Designing a minibinder against a GNAT family N-acetyltransferase

The surface our binder covers on its target, a GNAT family N-acetyltransferase from Pelagicoccus, spans helices, strands and the loops around them. The helices expose leucines and a proline among charged side chains, while the strands are rich in lysine and arginine.

The target sequence is: MTFRQFSTRDEAYSMAIQLRDAHLRAPLGLKLNELDTAGEDQQLHFGLFDGQRILACVSFKQLDDKRMKLRQMVVDPSLQRSGLGRTLIANAEETLMKRGCLEITLSARASARAFYEKLGYRAIGESFVEVGIEHLKMDKSL

The starting binder, 74 residues long, is: MLFYSFSSLEELQETYYEILREIFRLHAAGVEEEVFDVYSGGRLMARIPYDPEMDSNDLAQYMQDVLEVWRRQQ

All structures and binding effects described here are computed rather than measured. Each step makes substitutions in the best design so far, called the reference, and is compared with it.

What happens if the starting binder takes L9F/Q13H/D65F? The combination is predicted to destabilize the complex severely. In the reference, Q13 in the first helix hydrogen-bonds to the backbone of target L28 and G29, D65 in the second helix pairs with target R109, and L9 only grazes target L28. The variant cannot be placed reliably on the target, so we cannot apportion the blame.

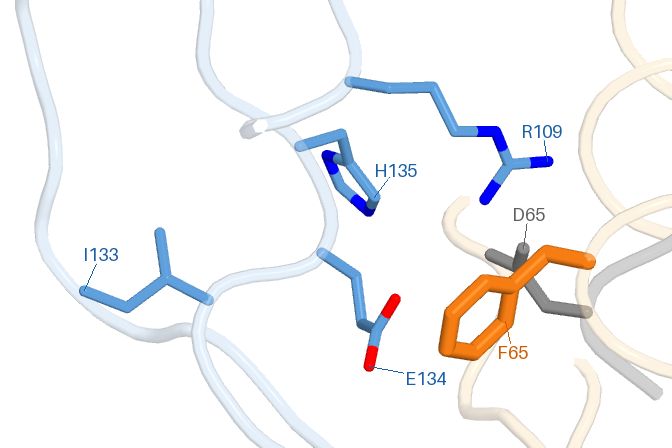
D65F is shown with the old side chain in gray, the new one in orange, and target R109, I133, E134 and H135 in blue. Only one of the repeated predictions is pictured each time, with dashes for its possible hydrogen bonds; only those that persist from model to model count as bonds in the text.

How does Q13L fare alone? It is predicted to be damaging. Leucine lies against target L28, G29 and L30, but its side chain cannot make glutamine's hydrogen bonds. This exposed stretch of target backbone seems to prefer a polar partner.

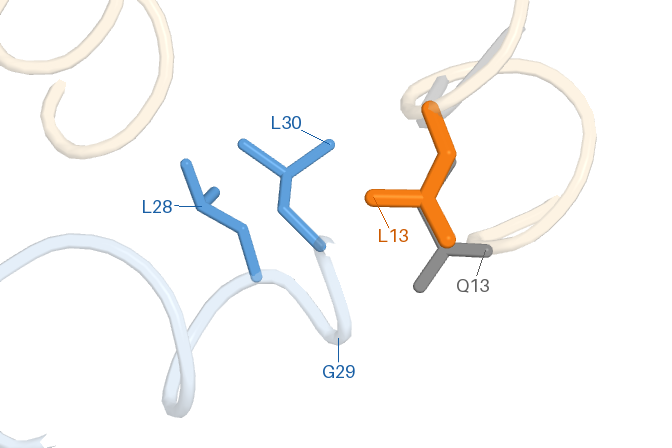
Q13L is shown beside target L28, G29 and L30.

And D65A? This is predicted to destabilize the complex. Alanine still touches target I133 but gives up the salt bridge to target R109 and the hydrogen bond to target H135. Binder E68 takes up the arginine, apparently without making good the loss.

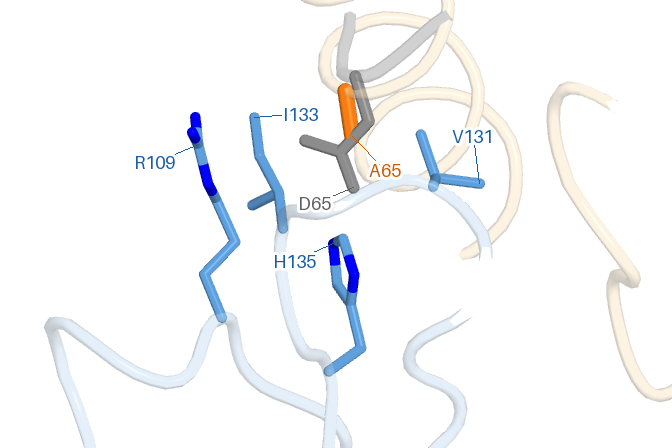
D65A appears with target R109, V131, I133 and H135.

What follows from L20A/D55S/A60G? Heavy damage is predicted. In the reference, L20 rests on target L35 and D36, loop residue D55 pairs with target K69 and R71, and A60 fits against target L24 and R25. No trustworthy bound arrangement emerges for the variant. Lost packing, lost charge and a helix loosened by glycine could each contribute.

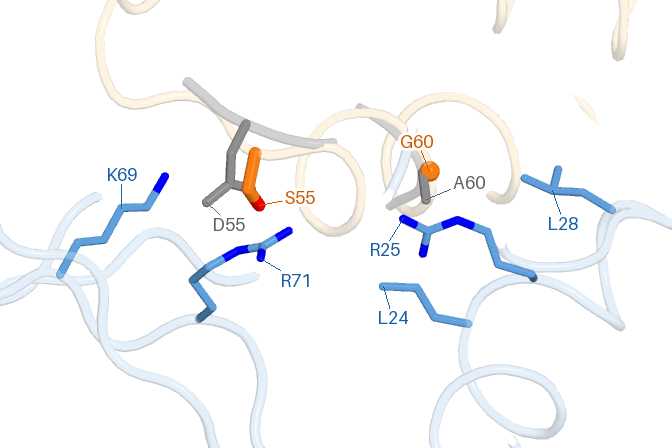
D55S and A60G are overlaid on the earlier design's pose, near target L24, R25, K69 and R71.

What about Y17T/S56Y? The pair is predicted to be damaging. Y17 packs and hydrogen-bonds along the target loop from L30 to N33, whereas threonine merely brushes target L35. At the start of the binder's second helix, tyrosine trades serine's hydrogen bonds to target R25, R71 and D36 for packing against target L35 and D36. Binder Y16 loses its hydrogen bonds too, suggesting a wider disturbance of this polar network.

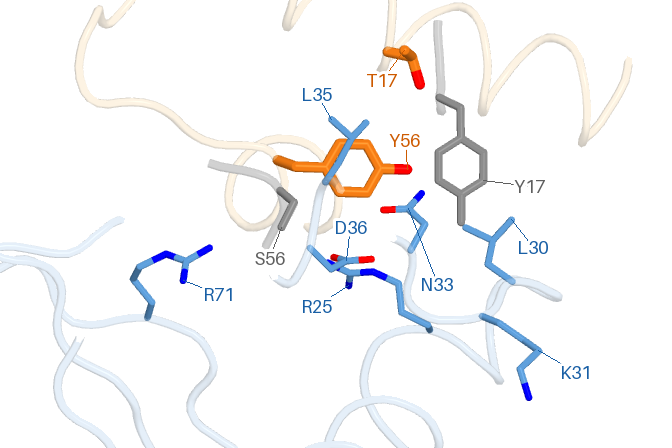
Y17T and S56Y are drawn with target R25, L30, N33, L35, D36 and R71.

What does Q61L/Q64L do in the second helix? It is predicted to stabilize the complex, and both substitutions enter the reference. The glutamine residues hydrogen-bond to target R109, with Q64 also bonding to the backbone of target L24. Now L61 leans on that arginine, and L64 nestles among target L24, P27 and L28. Covering nonpolar surface plausibly outweighs the lost hydrogen bonds, though neither leucine can take sole credit.

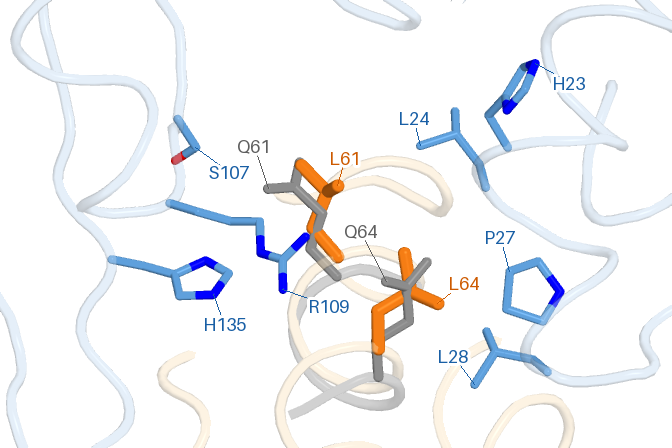
Q61L and Q64L are shown with target L24, P27, L28, R109 and H135.

How does this reference respond to Q13W/R47H/R71Q? The set is predicted to be damaging. Tryptophan keeps contact with target L30 but loses the hydrogen bonds to the neighboring backbone. In the binder's third strand, histidine touches target E130 without arginine's salt bridge. Binder R71 hardly reaches target P27 and its replacement has no lasting contact, making the other substitutions likelier causes.

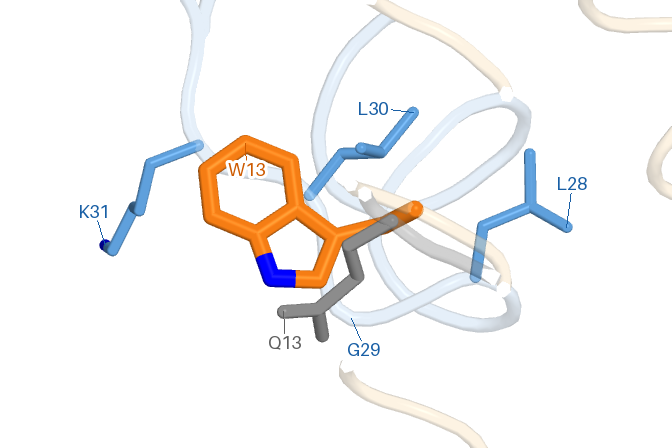
Q13W appears beside target L28, G29, L30 and K31.

What should we expect of L20S? It is predicted to destabilize the complex. Leucine meets target L35, while serine finds no stable partner, and binder Y17 loses contacts with target K31 and N33. The hydrophobic contact probably helps seat the first helix.

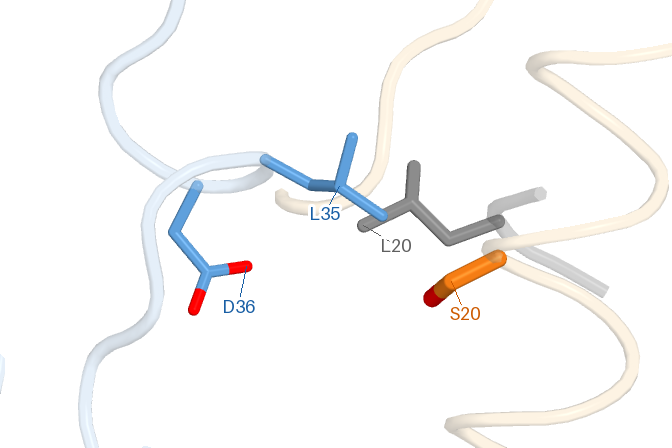
L20S is drawn with target L35 and D36.

Where does R47M/E53M lead? The prediction is a destabilized complex. The methionines stay against target E130 and L63 respectively, but the salt bridges from R47 to target E130 and from E53 to target R67 and K137 disappear. Binder S56 and N57 also lose hydrogen bonds. This step cannot tell us which loss matters.

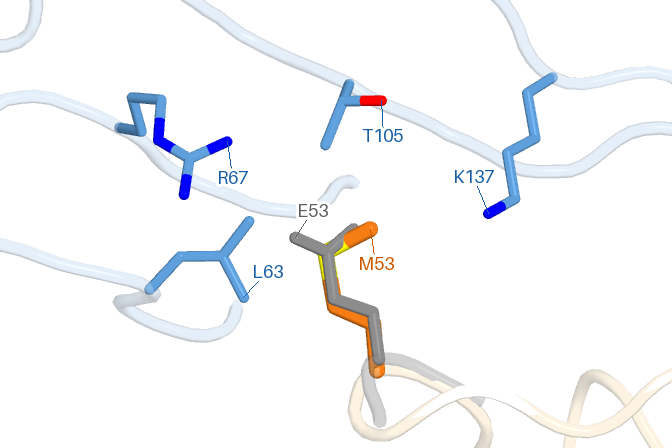
E53M is shown among target L63, R67, T105 and K137.

What of Y17F/L44I? Together they are predicted to be damaging. Without the hydroxyl, binder residue 17 keeps only target L30, losing hydrogen bonds to target D36 and the K31 backbone. Binder residue 44, in the third strand, shifts from target V131 to E130. The hydroxyl is a reasonable suspect, but it is not tested alone.

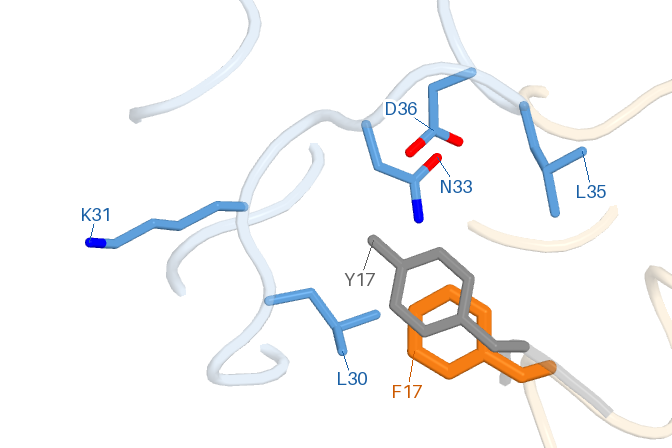
Y17F appears with target L30, K31, N33, L35 and D36.

How about Y17N/M45F? This pair is predicted to destabilize the complex. Asparagine is polar but short, and only skims target N33 where tyrosine lies along the loop. Binder residue 45 stays at the fringe, near target V131 and I133. Position 17 may need reach as well as polarity.

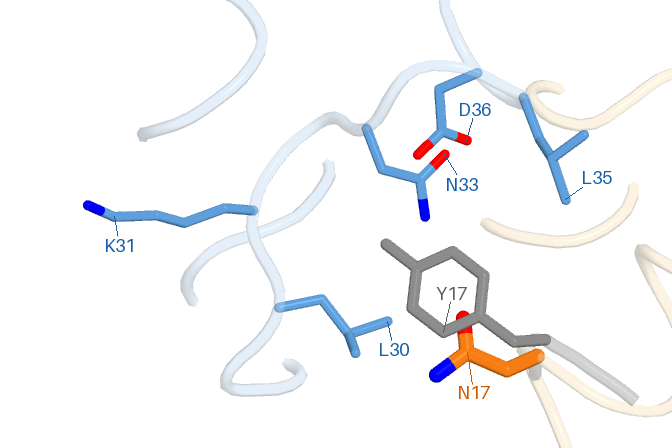
Y17N is set against target L30, K31, N33, L35 and D36.

What comes of Y16F/L44F? Again the result is predicted to be damaging. The phenylalanines preserve packing on target L30 and V131 respectively, but the hydrogen bond from Y16 to target D36 goes, and binder Y17 and S56 rearrange their bonds. Disruption around that aspartate may be responsible, although the added bulk at position 44 could contribute.

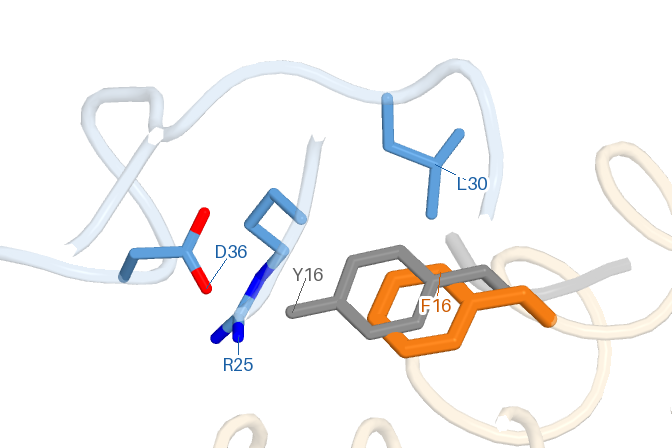
Y16F is shown near target R25, L30 and D36.

What is the effect of L64K? It is predicted to destabilize the complex greatly. Lysine keeps target P27 and hydrogen-bonds to the backbone of target H23, but abandons leucine's packing against target L24 and L28. It also brings a positive charge close to target R109. Repulsion probably compounds the loss of hydrophobic contact.

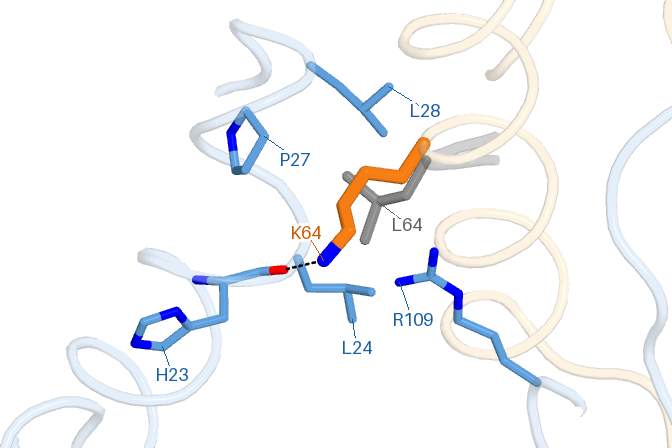
L64K is drawn among target H23, L24, P27, L28 and R109.

And Y62K, on the same helix? This substitution is predicted to be damaging. Tyrosine lies against target I133 and H135, while lysine scarcely reaches the histidine. A broad ring seems to suit this spot better than a flexible, charged chain.

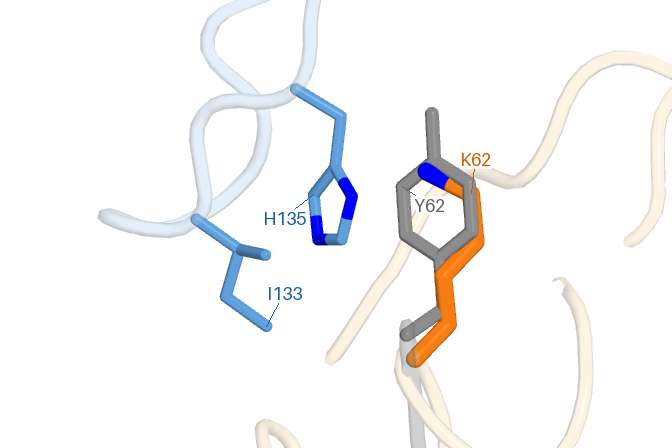
Y62K appears beside target I133 and H135.

What happens with N57D? It is predicted to be advantageous and joins the reference. Asparagine rests against target R71 and Q72, hydrogen-bonding to the latter's backbone. Aspartate, almost identical in shape, packs against target L24 and Q72 and forms salt bridges with target R25 and R71. The gain most likely comes from placing a negative charge between these arginines.

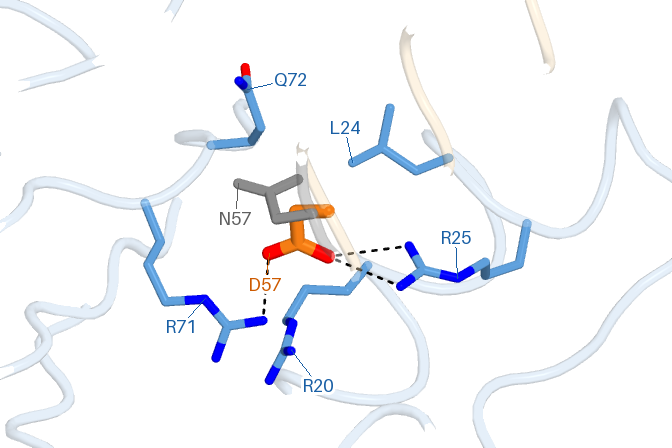
N57D is shown with target R20, L24, R25, R71 and Q72.

How does E53D turn out? It is predicted to be tolerated, with little change either way, and the reference keeps glutamate. The shorter side chain loses the salt bridges to target R67 and K137, while packing on target L63 and backbone hydrogen bonds to target K61 and K69 persist. Those salt bridges apparently add little here.

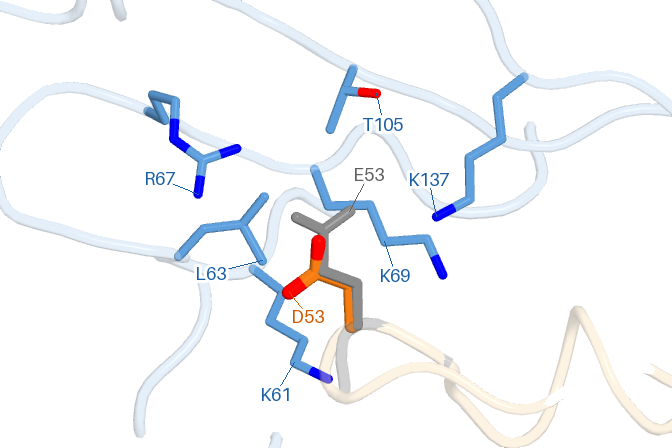
E53D is drawn with target K61, L63, R67, K69 and K137.

What does R21V bring? It is predicted to leave stability about the same and is not carried forward. Arginine and valine alike only graze target L35, so this first-helix position seems peripheral.

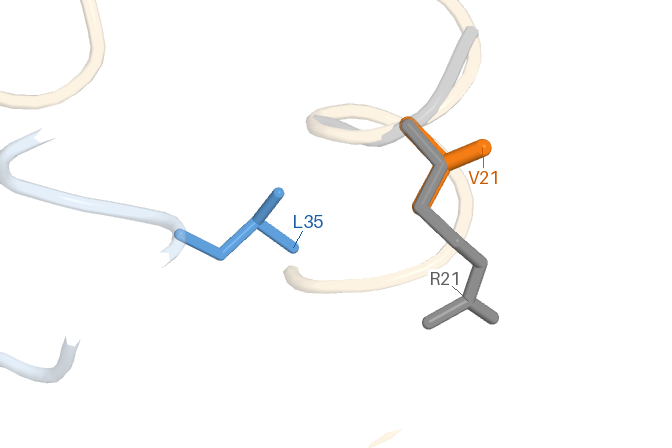
R21V appears next to target L35.

What about L20G/D51N/E53P? The combination is predicted to be severely damaging. Glycine gives up nearly all of leucine's contact with target L35 and D36, and asparagine loses the salt bridge to target K137. Proline retains contact with target L63 and K69 but forms no salt bridges. The harm from L20S makes position 20 a suspect, though neutralizing and stiffening the binder's loop may add to it.

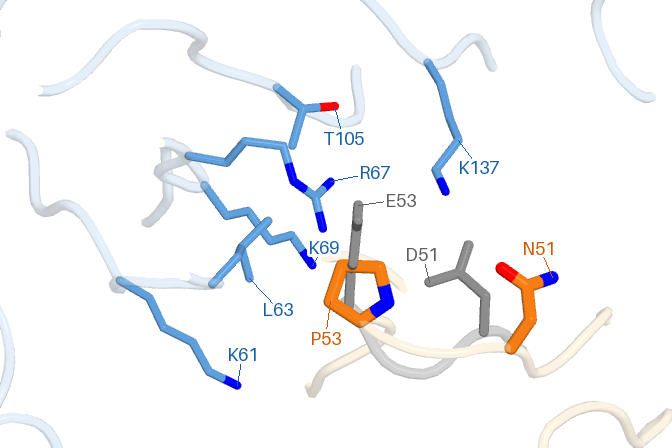
D51N and E53P are shown near target L63, R67, K69 and K137.

How does L9F/M45L/V69E fare? It is predicted to stabilize the complex, and all three substitutions enter the reference. Phenylalanine settles onto target L28 and G29, where leucine made only glancing contact. Binder residue 45 remains marginal near target V131, and E69 has no persistent target partner. The ring is the most visible explanation, but no step isolates it. Recall that L9F also belonged to the damaging first step: a group's outcome need not describe each member.

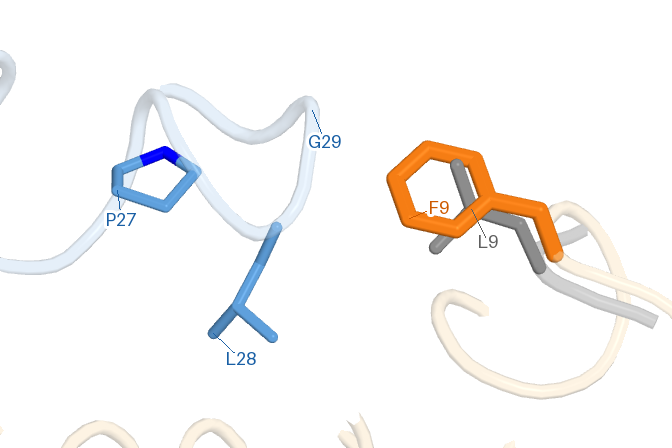
L9F is drawn beside target P27, L28 and G29.

The best design overall thus carries L9F/M45L/N57D/Q61L/Q64L/V69E. Its complex is confidently modelled and predicted to be far more stable than the starting one.

Its sequence is: MLFYSFSSFEELQETYYEILREIFRLHAAGVEEEVFDVYSGGRLLARIPYDPEMDSDDLALYMLDVLEEWRRQQ

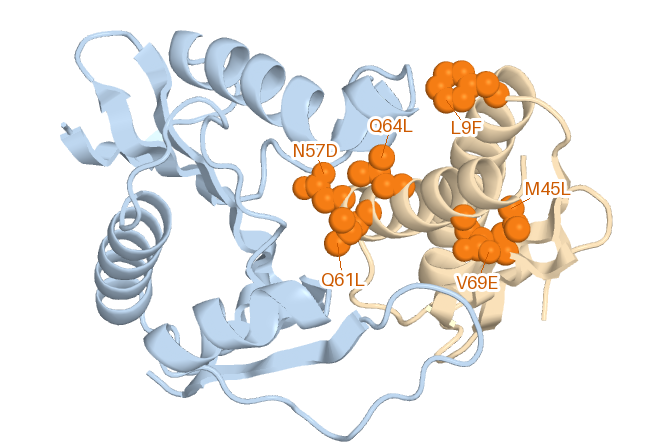
The whole final complex shows the target in pale blue, the binder in pale orange, and the side chains that differ from the start as orange spheres.

So what does this target want from a binder? The predictions favor nonpolar cover over target L24, P27 and L28, supplied by binder L64 along with A60, M63, L67 and F9, and a hydrophobic side chain such as L20 against target L35. They favor acids facing the target's arginines, most clearly binder D57 between target R25 and R71, and binder D65 beside target R109. They also favor glutamine at binder position 13 to meet exposed target backbone, a ring at 62 against target H135, and probably tyrosines at 16 and 17, whose substitutions were tested only in combination.

Binder position 21 has some freedom, and 53 accepts either acid. The predictions argue against a positive charge at 64, a small side chain at 20, removal of the acid at 65, and replacement of the hydrogen bonds at 13 with packing alone.